User: The target is the FKBP-type PPIase domain of trigger factor from Rhizorhabdus wittichii: GDLVVLDFAGSVDGVAFEGGTGTGMSVELGSGRLIPGFEDQLEGIKKGESRSLNVTFPKDYGEKSLAGKAAVFEVTATDVRVPGET

The starting antibody Fv, numbered sequentially along each chain (H: heavy, L: light, with target residues unprefixed), is: VH: EVQLVQSGAEVKKPGESLKISCKGSGYDFDYYWIGWVRQMPGKGLEWMGDILLYNDKITYSEKFKVQVTISADKSISTAYLQWSSLKASDTAMYYCARGDYPKGGFEADSYAYWGQGTLVTVSS VL: DIVMTQTPLSLSVTPGQPASISCRSSQSLLDRNGNTWLHWYLQKPGQSPQLLIYKVSNRASGVPDRFSGSGSGTDFTLKISRVEAEDVGVYYCSQDVDGRVTFGQGTKVEIK

Folding the sequences together gives this model.
């Protein structure tokens, strides 16, 4: 349901990786578009809230340096919008 | 090596039930979604729906929503497509396909891997 | 549903010559994050479909560089710079901008 706009910074073993940092990413919670675990850990997030998300890349992920690795994403919700009127 | 192996061809009569399977191997089955695509004889591709194995979320095409059931058994890495009562108009090739995560992103889309297809023939 | 319209529906090409296939969507395939969810598949005779191009212009693994995709919004093009005999088959565009997939009608490419 909720639409969340995030700033995020991801790391593996404390080291930032290319493509793991960004601003203004829109995520519709429950859409299933993101790597498993990412959306689940955003449940109930409020505007201005920060969280650390723990996500593991699948073993056959196309970027070898990330495949099978546990990543930590530091996120901040810059906006949260509840689904439209009934 | 990522593989999707589908169950064999079926010849059925109208009104019979049917459950066809798609077994995934060579990858972390629970990380991905499996979509089902119909191709009627001589026709194009039609998406029927998919299942995200991570949380068992099922999304159906509106056309197929009440006609089929999508399910999975994660313990044997297998997705299913099921009819309770087949019609002659269900005669088609049915493909399963796995989504992927493009290099450099964590947004998933596109069917990069396909099963060999299951031919279902429904005739009186 | 988002309607995907391909033109032409059939294409006969002299070997070594370029080919171009258009795909038009009934609404924009651009999402809030700037991704455009347009893909191309090839189904060779007697085979399962295979992914050629994802998100407009990215070639799938093992796809030769004679295949290229372009476009934005609602208008997209697949180009084959030099058609080879192995390129024969039916090409489909597809979209997944809202988690529901639709395919174009297909474009049959033959060698003349």

All structures and outcomes here are model predictions, so experiments might show something different.

Does H:Phe106 to Gln make this a weaker binder?

Expert: Not weaker, just about equivalent in the prediction, so the starting design remains the template for further substitutions. In CDR-H3, H:Phe106 nestles among Phe8, Met25, Ile35, Phe38 and Phe73 and shares a backbone hydrogen bond with Ile35. Glutamine only grazes Arg33 and Leu34. H:Trp33 gains a hydrogen bond to Gly32, but the contacts do not really explain why so much lost packing is tolerated.

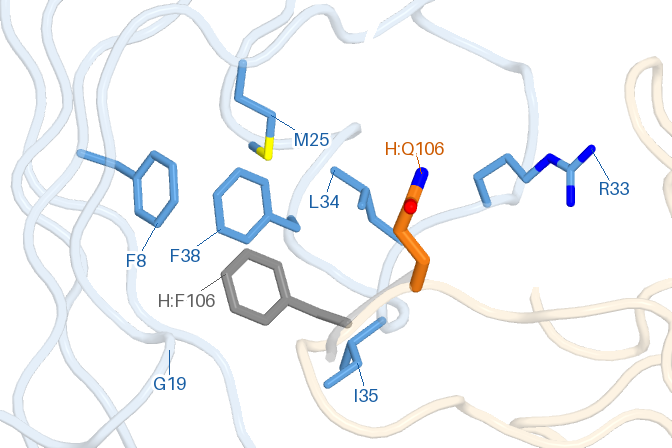
H:Phe106 to Gln near Phe8, Arg33 and Ile35, with the old side chain gray, the new one orange and target residues blue. In every panel, a dashed line is a polar contact in that particular model; only those that persist from model to model count as bonds in the text.

User: Do H:Tyr54 to Leu and L:Asp98 to Tyr improve binding, or are they a liability?

Expert: They are a large predicted liability, and the mutant cannot be placed reliably on the target. In CDR-H2, H:Tyr54 rests against Pro36 and hydrogen-bonds to Asp40 and the Gly37 backbone, bonds a leucine side chain cannot make. L:Asp98, in CDR-L3, only brushes Arg33. Losing the tyrosine is a plausible cause, though neither substitution is tested alone.

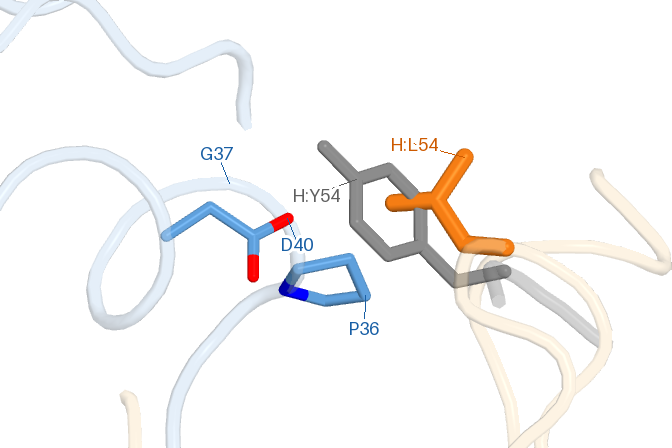
H:Tyr54 to Leu near Pro36, Gly37 and Asp40.

User: Explain what H:Gly105 to Ser and L:Gly99 to Leu do to binding.

Expert: They enhance predicted binding, and this mutant becomes the template. H:Ser105 keeps the glycine's backbone hydrogen bond to Tyr61. In CDR-L3, L:Gly99 hardly reaches Arg33, whereas leucine lies against both Ser31 and Arg33. That added packing may help, but the gain belongs to the pair.

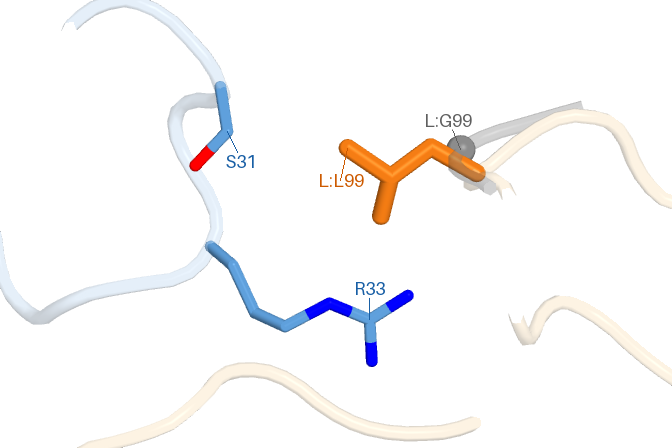
L:Gly99 to Leu beside Ser31 and Arg33.

User: Does H:Ser110 to Ala weaken the binder?

Expert: No, it is predicted to be stronger, and the alanine joins the template. Neither residue at this CDR-H3 position keeps a contact with the target. H:Tyr31 gains packing against Thr56 and Phe57, so the effect may be indirect, perhaps through loop shape.

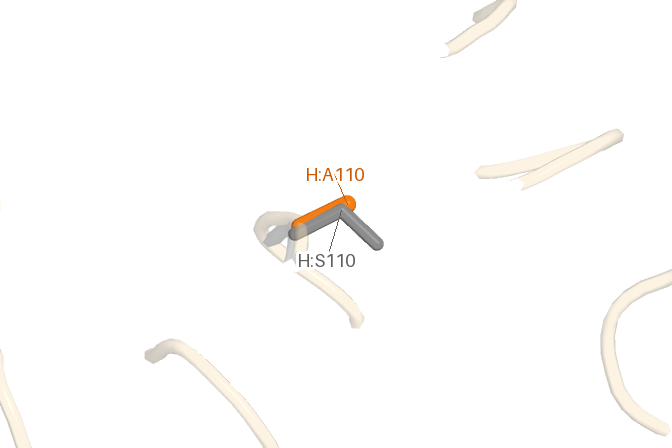
H:Ser110 to Ala, with no target residue close enough to draw.

User: Are H:Tyr31 to Met and H:Arg98 to Lys an improvement or a liability?

Expert: A large liability, as modelled. In CDR-H1, H:Tyr31 spans Ile35, Pro36, Thr56, Phe57 and Pro58 and hydrogen-bonds to the Thr56 backbone. Methionine reaches only the prolines. In CDR-H3, lysine preserves the arginine's salt bridge to Asp60, which suggests, without proving, that the tyrosine is the greater loss.

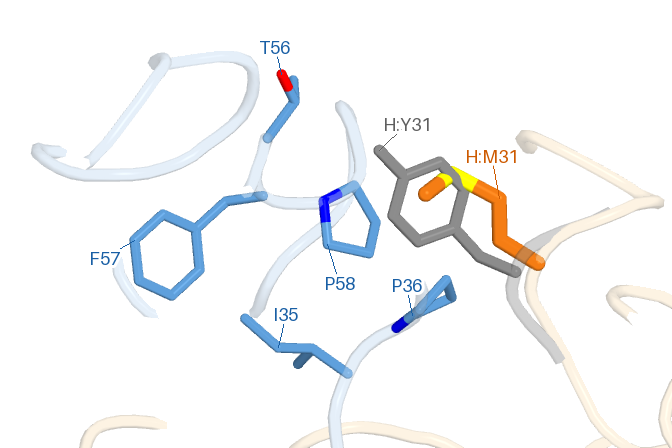
H:Tyr31 to Met near Pro36, Thr56 and Pro58.

User: Explain the effect of H:Phe106 to Leu.

Expert: It impairs predicted binding. In this template, phenylalanine touches Phe8, Met25, Ile35 and Phe38. Leucine meets Phe8, Phe57 and Phe73 and keeps the backbone bond to Ile35, while H:Tyr31 loses its packing against Thr56 and Phe57. Since glutamine is tolerated in the starting design, loss of the ring alone is an inadequate explanation.

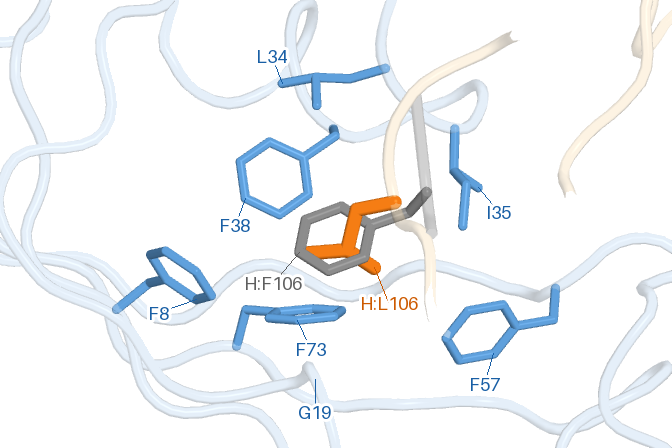
H:Phe106 to Leu among Phe8, Ile35, Phe57 and Phe73.

User: Do H:Ser105 to Gly and L:Arg32 to Tyr make a weaker binder?

Expert: Yes, a much weaker one in the prediction. The restored glycine still bonds to Tyr61 through its backbone. In CDR-L1, L:Arg32 lies against Leu3 and Ser26, which tyrosine only skims, and H:Tyr31 again loses packing against Thr56 and Phe57. Poorer light-chain contact and a more flexible CDR-H3 could both contribute.

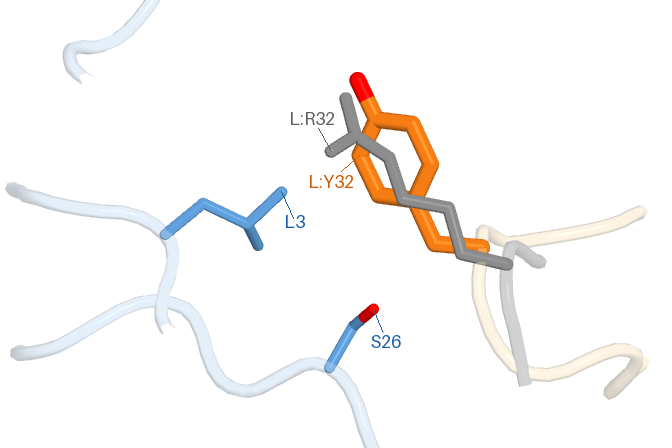
L:Arg32 to Tyr beside Leu3 and Ser26.

User: Does L:Val97 to Ile improve binding, or is it a liability?

Expert: It is a predicted liability. Both residues make only glancing contact with Arg33 from CDR-L3. H:Tyr31 loses touch with Phe57, but the local contacts do not explain the cost of the extra methyl group.

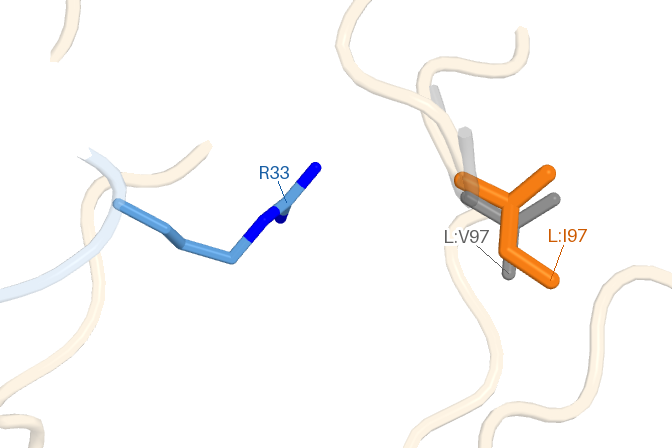
L:Val97 to Ile near Arg33.

User: Explain what H:Ala108 to Ile does.

Expert: It enhances computed binding and is carried into the template. This CDR-H3 alanine already touches Arg33 and pairs with its backbone. Isoleucine keeps both contacts and adds another hydrogen bond from its own backbone to Arg33, and the backbone of L:Val97 gains one too. The branched side chain may help hold the arginine where these groups can reach it.

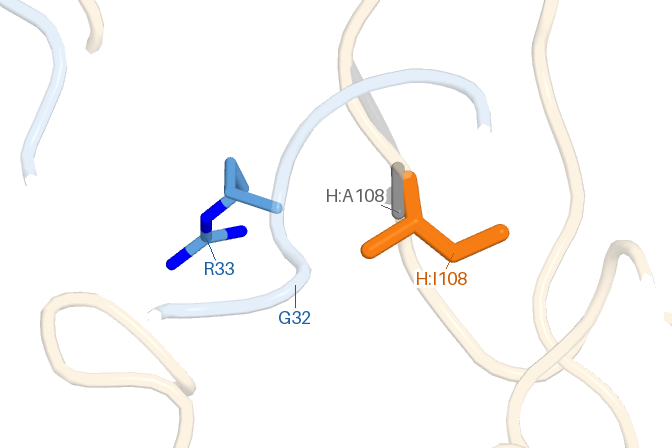
H:Ala108 to Ile beside Gly32 and Arg33.

User: Is the binder weaker with L:Leu99 to Lys?

Expert: Yes, it is predicted to be weaker. Lysine keeps the leucine's contact with Arg33 but loses Ser31, and the extra bond from H:Ile108 to Arg33 disappears. A positive charge beside that arginine probably suits the site less well than a nonpolar side chain.

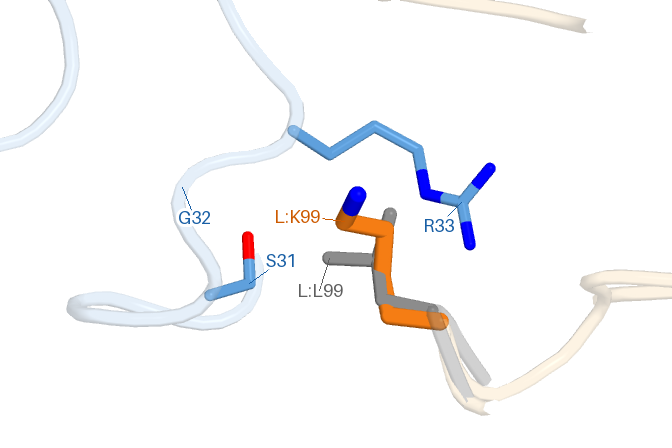
L:Leu99 to Lys near Ser31, Gly32 and Arg33.

User: Does H:Tyr32 to Ile help binding or hurt it?

Expert: It hurts predicted binding badly. This CDR-H1 tyrosine sits against Pro58 and Asp60 and hydrogen-bonds to Asp60, while isoleucine makes no lasting contact. Nearby, H:Asp28 and H:Tyr31 lose their hydrogen bonds to the target backbone, although H:Asp28 gains a salt bridge to Lys59. The tyrosine seems to help seat the whole loop.

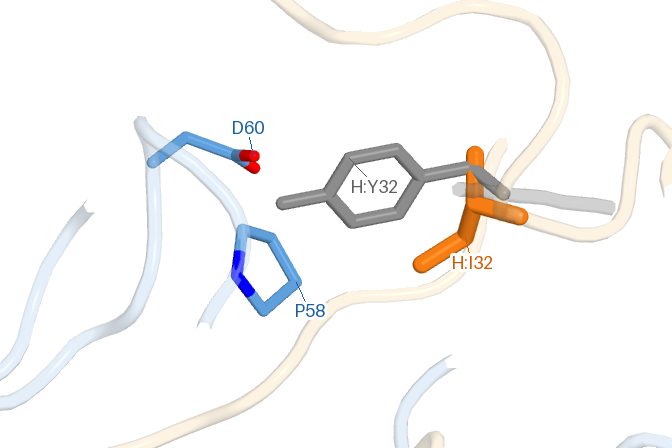
H:Tyr32 to Ile beside Pro58 and Asp60.

User: Explain what H:Asp28 to Ala and H:Tyr31 to Gln do together.

Expert: They impair binding in the model. Alanine gives up the aspartate's packing against Lys59 and its hydrogen bond to that residue's backbone. Glutamine, like methionine, retains only Pro36 and Pro58 from the tyrosine's broad footprint. Both substitutions thin the CDR-H1 contacts, and their shares cannot be separated.

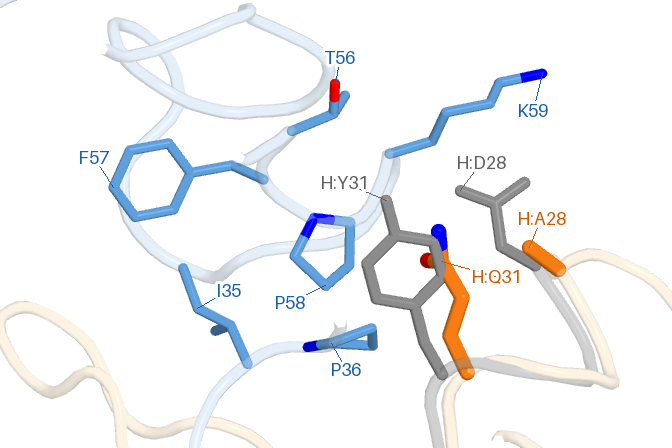
H:Asp28 to Ala and H:Tyr31 to Gln near Pro36, Thr56, Pro58 and Lys59.

User: Does H:Phe106 to Tyr make a weaker binder?

Expert: Not weaker; predicted binding is about the same, and the template keeps phenylalanine. Both rings contact Phe8, Phe57 and Phe73, and the backbone bond to Ile35 persists. Tyrosine adds a hydrogen bond to the Gly19 backbone but loses Phe17, while L:Asp96 loses its salt bridge to Arg33. The gains and losses may cancel.

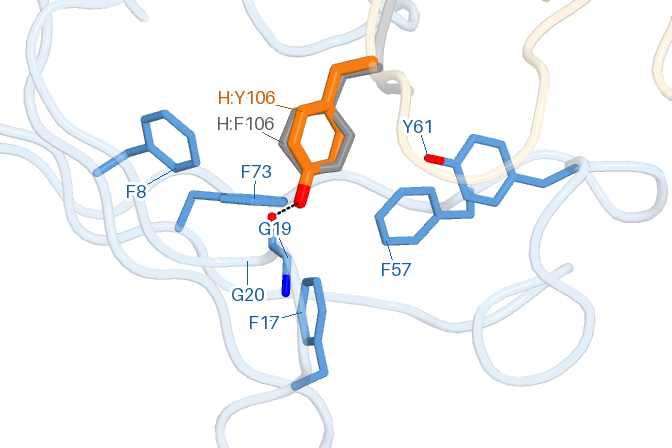
H:Phe106 to Tyr among Phe8, Phe17, Gly19, Phe57 and Phe73.

User: Do H:Tyr101 to Phe and H:Ile108 to Pro improve binding, or are they a liability?

Expert: They are a severe predicted liability. In CDR-H3, phenylalanine retains the tyrosine's contacts with Ile35 and Tyr61 and adds Pro58. Proline still touches Arg33 but loses both hydrogen bonds to it. Lacking an amide hydrogen and restricting the backbone, proline is the likelier cause, though it is not tested alone.

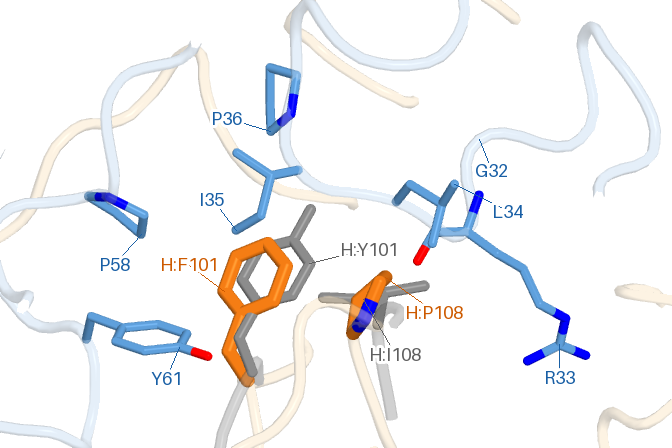
H:Tyr101 to Phe and H:Ile108 to Pro near Arg33, Ile35, Pro58 and Tyr61.

User: Explain the effect of H:Ser105 to Tyr with L:Asn33 to Thr.

Expert: The pair greatly impairs modelled binding. H:Tyr105 keeps the backbone bond to Tyr61. In CDR-L1, threonine touches Ser26 and Val27 but lacks the asparagine's hydrogen bond to the Ser26 backbone. L:Arg32 gains a salt bridge to Glu28, yet CDR-H3 loses some contact with Phe17, Arg33 and Glu63, suggesting a wider shift that either substitution could cause.

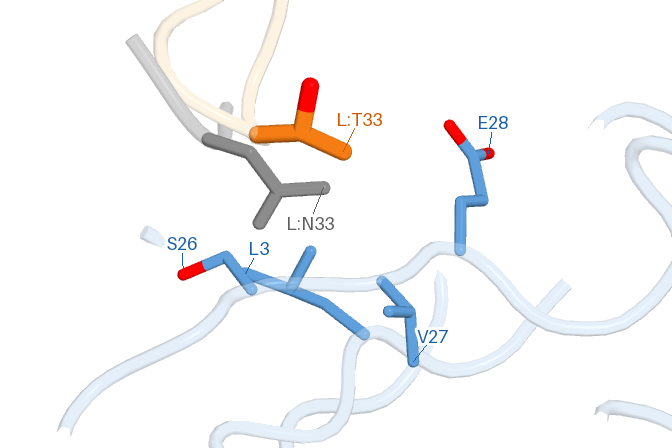
L:Asn33 to Thr near Ser26, Val27 and Glu28, with the old binder laid onto the new pose.

User: Do H:Lys57 to His and H:Lys103 to Gln weaken the binder?

Expert: Yes, it is predicted to be far weaker. In CDR-H2, H:Lys57 leans on Ser31, whereas histidine just grazes Gly30. In CDR-H3, glutamine trades the lysine's salt bridge with Glu63 for a hydrogen bond and loses contact with Gly62. The missing charge pair may matter, but either substitution could contribute.

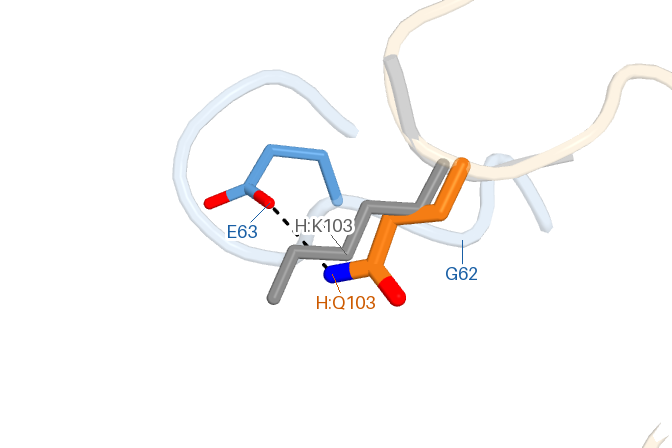
H:Lys103 to Gln beside Gly62 and Glu63.

User: Which design is best overall?

Expert: The template carrying H:Gly105 to Ser, H:Ala108 to Ile, H:Ser110 to Ala and L:Gly99 to Leu. It is predicted to bind far better than the start, with a confidently modelled interface.

Its sequence is: VH: EVQLVQSGAEVKKPGESLKISCKGSGYDFDYYWIGWVRQMPGKGLEWMGDILLYNDKITYSEKFKVQVTISADKSISTAYLQWSSLKASDTAMYYCARGDYPKGSFEIDAYAYWGQGTLVTVSS VL: DIVMTQTPLSLSVTPGQPASISCRSSQSLLDRNGNTWLHWYLQKPGQSPQLLIYKVSNRASGVPDRFSGSGSGTDFTLKISRVEAEDVGVYYCSQDVDLRVTFGQGTKVEIK

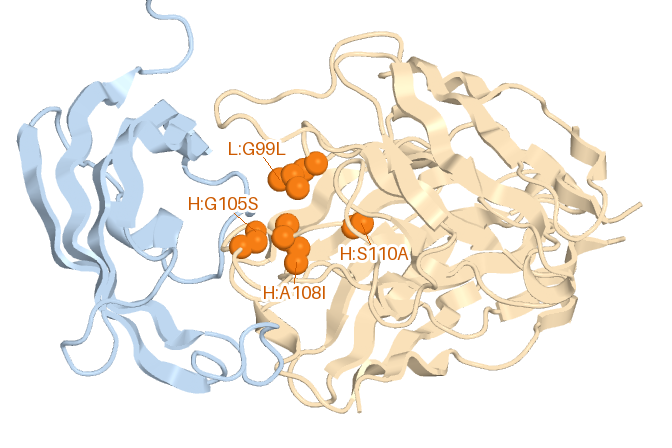
The final complex, with the target pale blue, the binder pale orange and side chains that differ from the start as orange spheres.

User: What does this target want from a binder?

Expert: The predictions favor surrounding Arg33 with nonpolar side chains, H:Ile108 and L:Leu99, alongside backbone hydrogen bonds and a salt bridge from L:Asp96. They also favor tyrosines that both pack and hydrogen-bond: most clearly H:Tyr32 at Pro58 and Asp60, and, from paired substitutions only, H:Tyr31 at Thr56 and H:Tyr54 at Asp40. Paired evidence likewise supports a positive H:Lys103 opposite Glu63, and L:Arg32 and L:Asn33 at Ser26.

H:Phe106 occupies an aromatic pocket, yet tyrosine or glutamine does about as well while leucine does worse, so no simple rule applies there. Away from direct contact, H:Ala110 is preferred over serine. The predictions disfavor lysine in place of L:Leu99, isoleucine in place of L:Val97, smaller replacements for the CDR-H1 tyrosines and, probably, proline where H:Ile108 bonds to Arg33 through its backbone.